# Tuning a helical minibinder against a Streptomyces RICIN domain-containing protein

The starting design is an 88-residue minibinder that lays two helices and their connecting loop against a RICIN domain-containing protein from Streptomyces. All structures and binding effects here are computed predictions, and experiments might show otherwise.

Target sequence: MPKLRVLVIGDEYISVDVPDETFITLTKNPNLTFDVSGASKDAGAAAILWNLHRGANQRWKIQAVTGSRFRIVSAHSGLCLTLGGDGMGPVTQVPAKDGDYTQLWWLRSVDGGFEIANGEYISRIAAETATAGKPLKGFHGDDGSRIWTFTAV

Starting binder: MSEEIKEKLKELEEEIEEFIDKEVFNFEFKNPEKIKKVEKIMKKIMKILKKIDKILEENKEKDGDAKEIIEEFKEEIEELKEEFKELQ

Structure prediction before any mutation:
């Protein structure tokens, strides 16, 4: 049962409980979830937005690492999500690597849910539109479908 | 390191995280030249954060050395915050 440190109003940190194993669903449409494309176990495989079917490739374990930052680990492959393309590229899965902050994330509390910010770049995980099959990517600003809910498996 | 020094390093880590969350991520991303300058500031602040995280993880610095490092980081962080303010 990981506890994530989240900065809130008044410049205070609170602990937010995240399920030990979770879906990561779009808050405005919980039928759309993080999915490892093709149920791949390979490094470099893309994470996409897909229709929730509750399979292992849509289940994630949250691994606290340092400060407010955590890894998002596929329950299927054991690989963790990372951000490429100078922070504006695709979200893919890779082996865990100490000191690699592109595979670390932190939560920004927003109205209705969380933005998932990258640990290295000034980017948030989003899909261009709320459509199954869209790749998850890094976005600056408030564009795209970017507000997420962590739902117990 | 003593628990006092570790606590000071954690406070500095929190200060950096707060700056990133409240200031950097709330920056208005419209001007490409300003975006590049913010990215440069982000790279510099991340170097400091990574050093703090490493010192905390390894727990091998003597208190006197760690106090000097903390003061150096505080000065660098304030300079980066001022540089960031000039972009707004």

In the middle of the interface, binder helix 1 rests Ile20 and Asp21 on target Trp106, while binder Phe25 reaches across Trp106, Arg108, Ala117 and Ile122 to Arg124. At one end, binder glutamates 13, 14 and 17 face a basic patch formed by target Arg5 and Arg69. At the other, binder Phe29 meets target Ile122 and His140. Helix 2 lies alongside, gathering Met46, Lys50 and Asp53 around target Tyr101.

Each round mutates the baseline, the best design so far.

## Round 1: Glu28Pro and Asp53Glu

Binder Glu28, in the loop, has no stable partner. Asp53 touches target Thr66, pairs with Arg69 and hydrogen-bonds to Tyr101. With both mutated, predicted binding is reduced, and the starting design stays.

Pro28 remains unengaged, while Glu53 keeps both polar links but leaves Thr66. Either a stiffer loop or the longer acid could be responsible.

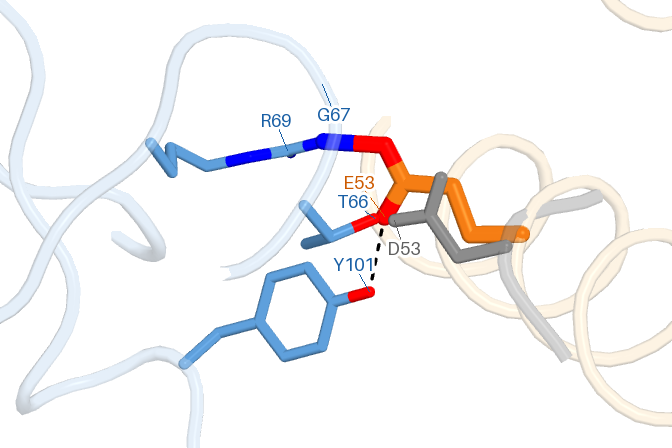
Asp53Glu, with the old side chain gray, the new one orange, and target Thr66, Arg69 and Tyr101 blue. Here and below, any dashes link polar atoms that lie close in one sampled model; the text follows the consensus of the predictions, so the two can differ.

## Round 2: Glu13Asn

In helix 1, Glu13 forms salt bridges to target Arg5 and Arg69. Asparagine makes the modelled interaction weaker and is dropped. It finds no lasting contact, probably because it is too short and has no charge to attract the arginines.

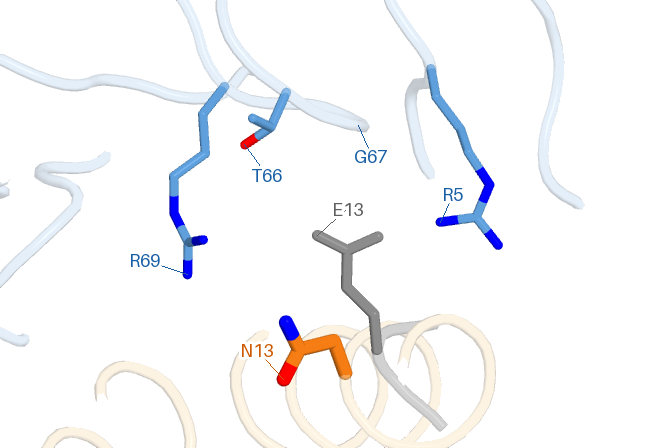
Glu13Asn beside target Arg5, Thr66 and Arg69.

## Round 3: Glu14Ala

The binder's next residue, Glu14, pairs with target Arg5 and leans on target Tyr13. Trimmed to alanine, it gives higher predicted affinity, and the mutation enters the baseline.

The salt bridge is gone, but Ala14 makes a backbone hydrogen bond with Tyr13. A small side chain may let the helix settle better against that strand.

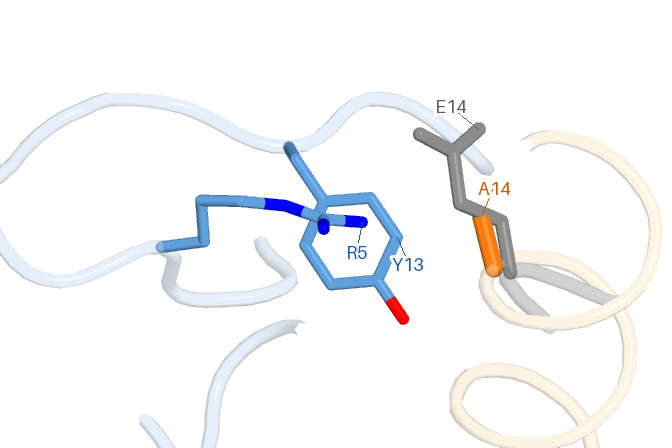
Glu14Ala with target Arg5 and Tyr13.

## Round 4: Glu39Arg

In this baseline, Glu39 of helix 2 lies against target Ile122. With arginine, the modelled interface deteriorates sharply, so glutamate stays.

Arg39 trades Ile122 for a salt bridge to target Asp86 and a hydrogen bond to His140. Meanwhile, helix 1 loses salt bridges to target Arg5 and Asp11, suggesting that the new partners pull the binder out of position.

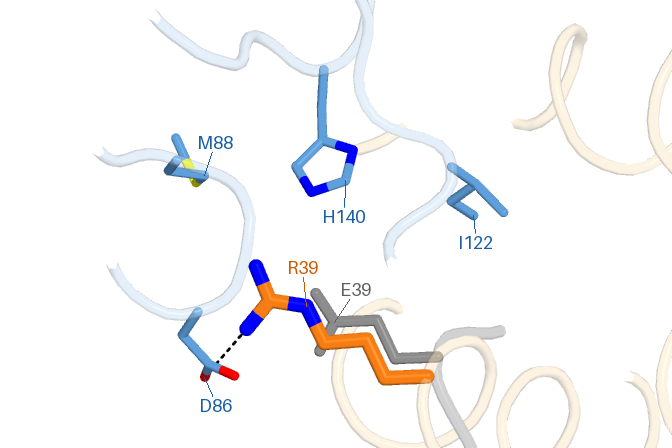
Glu39Arg among target Asp86, Ile122 and His140.

## Round 5: Phe25Glu

Late in helix 1, Phe25 spreads over target Trp106, Arg108, Ala117, Ile122 and Ser123. Glutamate leaves predicted binding essentially unchanged and is not adopted.

Glu25 still touches Trp106 and Ile122 and adds a salt bridge to target Arg124, which plausibly offsets the loss of the ring.

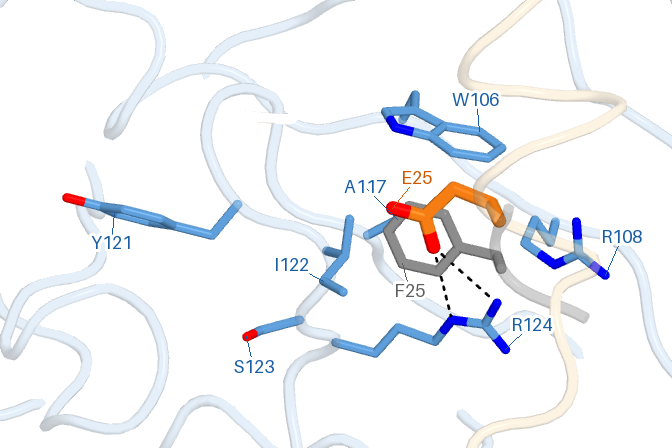
Phe25Glu with target Trp106, Arg108, Ile122 and Arg124.

## Round 6: Glu39Met

Methionine replaces the binder glutamate resting on target Ile122. Predicted affinity is much lower, and the baseline stands.

Met39 contacts target His140 instead, and binder Phe25 loses its backbone hydrogen bond with target Arg124. As with arginine, leaving Ile122 seems to disturb the fit elsewhere.

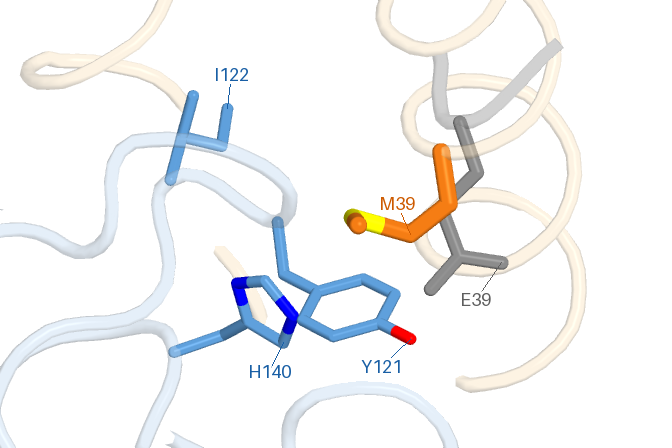
Glu39Met near target Tyr121, Ile122 and His140.

## Round 7: Lys50Ser

Lys50, in helix 2, lies along target Tyr101 and pairs with Glu120. Serine is expected to hurt considerably and is discarded.

Ser50 still touches Tyr101 and even hydrogen-bonds to it, but the salt bridge disappears. Lysine probably suits this spot by offering both a hydrocarbon stem to the ring and a positive tip to the acid.

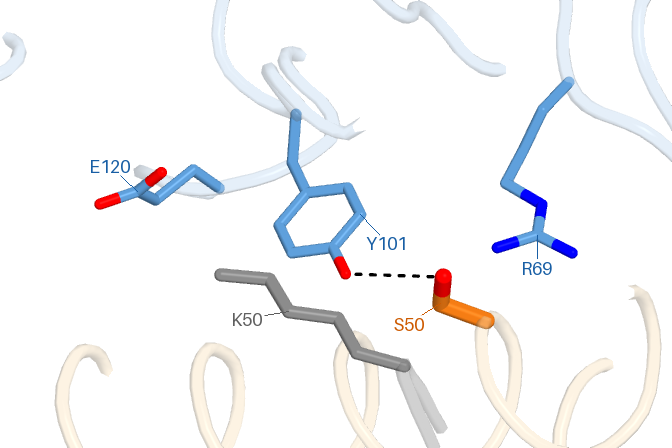
Lys50Ser with target Arg69, Tyr101 and Glu120.

## Round 8: Glu18Met

Glu18 of helix 1 touches target Leu7 and sits near the like-charged Asp11. The modelled interaction is about as strong with methionine, so the baseline is retained.

Met18 contacts both residues without the repulsion, but binder Asp21 slips off target Trp106. These effects may cancel.

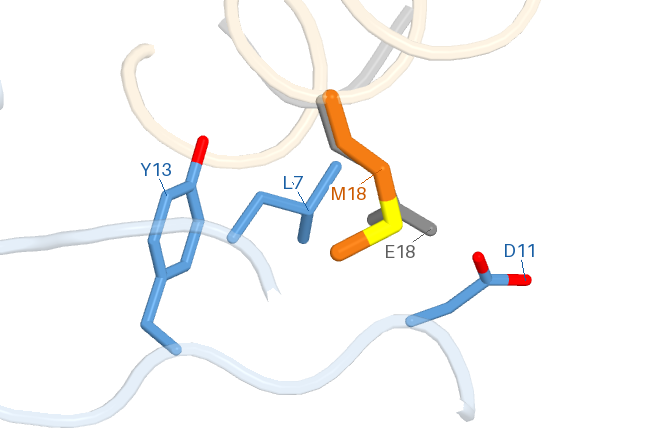
Glu18Met facing target Leu7, Asp11 and Tyr13.

## Round 9: Glu18Asn

The same binder glutamate, beside target Leu7 and Asp11, now becomes a short amide. Predicted binding hardly moves, and Glu18 remains.

Asn18 only grazes Leu7. Since neither neutral replacement helps, the nearby like charge appears to cost little.

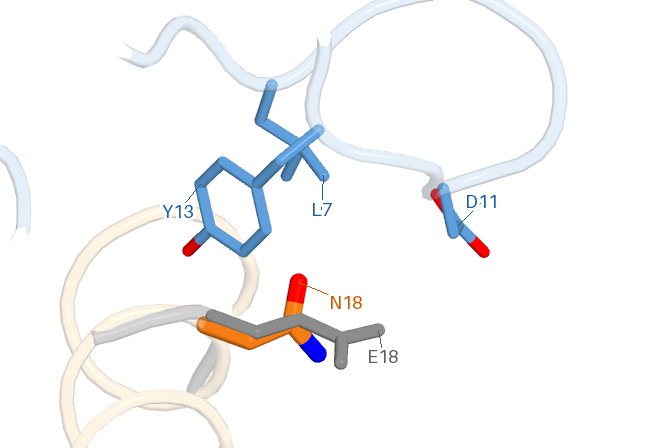
Glu18Asn facing target Leu7, Asp11 and Tyr13.

## Round 10: Glu39Asp

This mutation shortens the binder acid touching target Ile122 by one methylene. The modelled interaction gets far weaker, and the variant is set aside.

Asp39 scarcely reaches Ile122. Charge alone is evidently insufficient, and all three replacements loosen this contact, although that hardly explains so large a penalty.

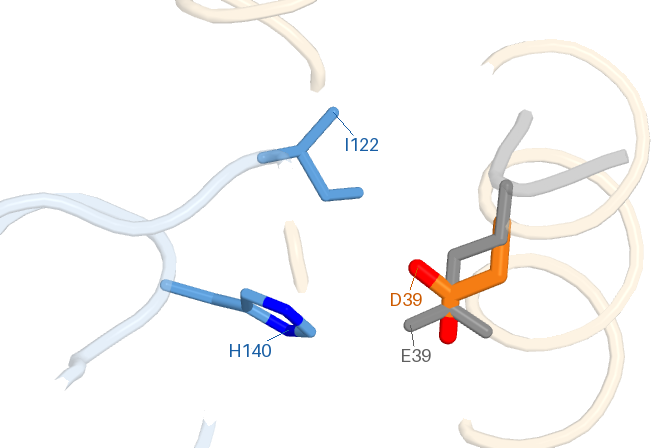
Glu39Asp next to target Ile122 and His140.

## Round 11: Asp21Leu

Asp21, in helix 1, sits against target Leu7 and Trp106 while forming a salt bridge with Arg108. With leucine the modelled interface improves, giving a new baseline.

Leu21 nestles against all three and keeps the backbone hydrogen bond with Arg108. Binder Glu17 and Leu49 also gain contact with Trp106. This largely nonpolar patch probably rewards hydrocarbon more than a carboxylate that must shed water.

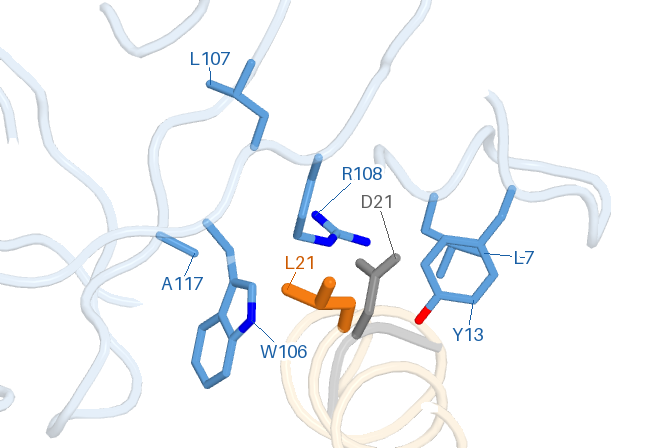
Asp21Leu among target Leu7, Trp106 and Arg108.

## Round 12: Glu28Leu

Binder loop residue Glu28 still has no consistent contact. Predicted affinity is about the same with leucine, which is not carried forward.

Leu28 reaches target Ile122 and His140, but binder Phe29 leaves Ile122, so the neighbours may simply be exchanging roles.

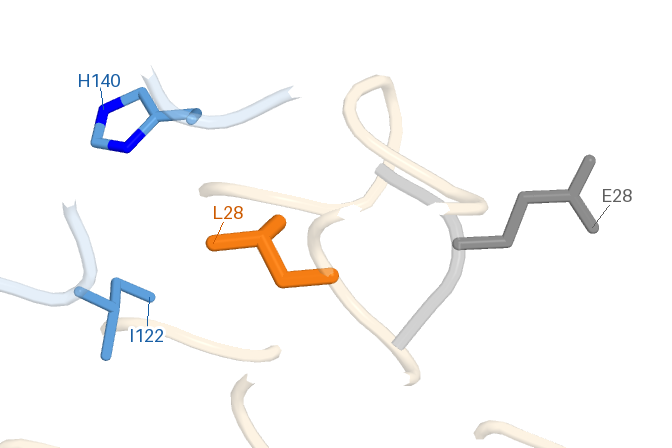
Glu28Leu near target Ile122 and His140, with the old binder superimposed on the new pose.

## Round 13: Glu13Tyr and Phe25Asn

Binder Glu13 now bonds to target Thr66 and Arg69, while Phe25 covers target Arg108, Ala117 and Ile122 to Arg124. Together, the mutations greatly reduce predicted binding, and neither is kept.

The binder's new Tyr13 hydrogen-bonds to target Arg69 and Tyr101. Asn25 keeps the backbone bond with Arg124 but otherwise touches only target Trp106. Lost ring packing is a plausible cause, though the tyrosine may contribute too.

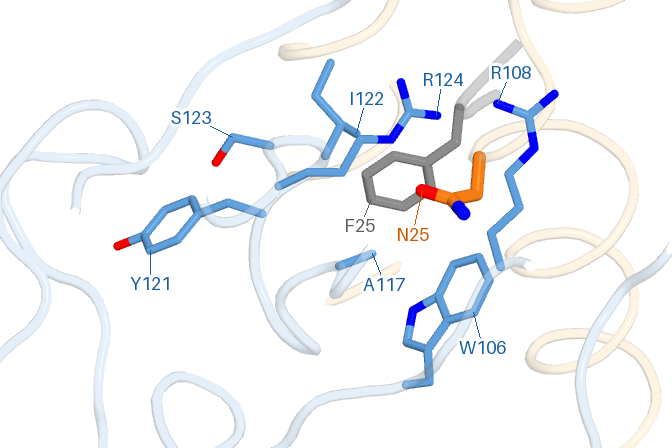
Phe25Asn with target Trp106, Arg108, Ile122 and Arg124.

## Round 14: Glu13Gln and Phe29Tyr

Binder Glu13, partner of target Thr66 and Arg69, changes along with loop residue Phe29, which rests on target Ile122, His140 and Gly141. Predicted binding is improved, and both join the baseline.

Gln13 keeps the Thr66 hydrogen bond without the salt bridge, and Tyr29 touches the same residues as before. These contacts do not explain the gain, and neither mutation can be credited alone.

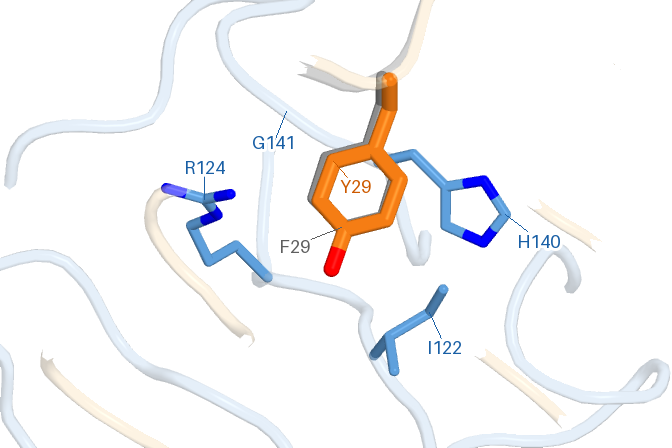
Phe29Tyr against target Ile122, His140 and Gly141.

## Round 15: Phe25Ala and Glu39Met

Binder Phe25 spans its broad patch around target Trp106, Arg108 and Ile122, and binder Glu39 also touches Ile122. The modelled interface deteriorates when both are replaced, so the baseline holds.

Ala25 retains packing only with Arg108 and Ile122, while Met39 moves to target Tyr121 and His140. Methionine was already unfavorable alone in an earlier baseline, so alanine's share is uncertain.

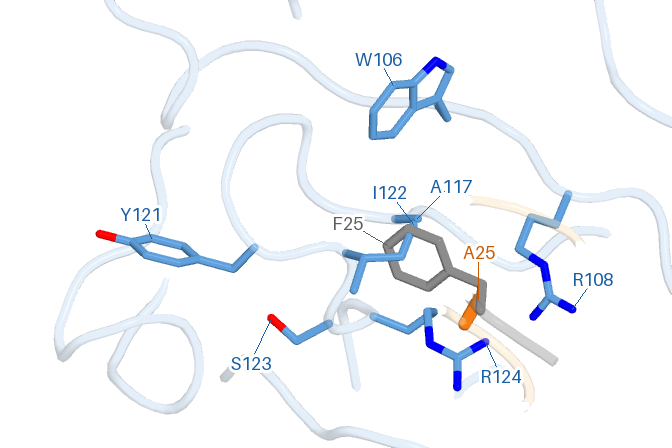
Phe25Ala with target Trp106, Arg108, Ile122 and Arg124.

## The final design and what the target wants

The best design comes from round 14 and carries Glu13Gln, Glu14Ala, Asp21Leu and Phe29Tyr. Its predicted binding is much improved over the start, and its interface is modelled with confidence.

Final binder: MSEEIKEKLKELQAEIEEFILKEVFNFEYKNPEKIKKVEKIMKKIMKILKKIDKILEENKEKDGDAKEIIEEFKEEIEELKEEFKELQ

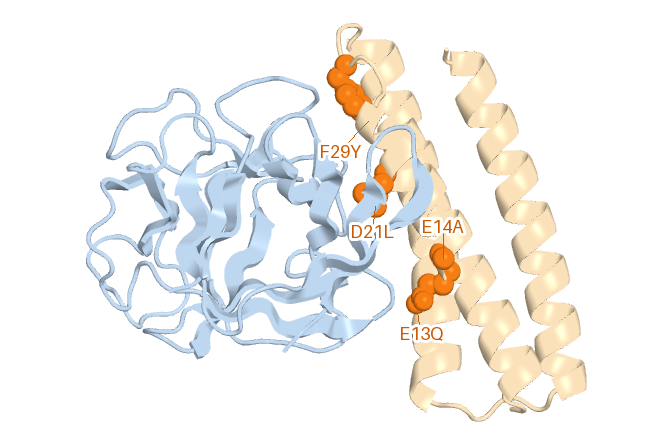
The final complex, with the target pale blue, the binder pale orange and side chains that differ from the start as orange spheres.

On helix 1, the predictions favor a small residue at 14 and an aliphatic one at 21, over target Leu7 and Trp106, even though each costs a salt bridge. Binder Glu17 supplies polar links to target Ser68, Arg69 and Trp106. Position 25 accepts either a broad ring or a glutamate pairing with target Arg124, and position 18 is tolerant. Glutamine at 13 and tyrosine at 29 are favored as a pair.

On helix 2, the predictions favor glutamate at 39 against target Ile122, lysine at 50 for target Tyr101 and Glu120 and, less certainly, aspartate at 53 for target Arg69. They argue against shortening binder residue 13 to asparagine, 39 to aspartate or 50 to serine, and against giving up position 39's hold on target Ile122 for new contacts around His140.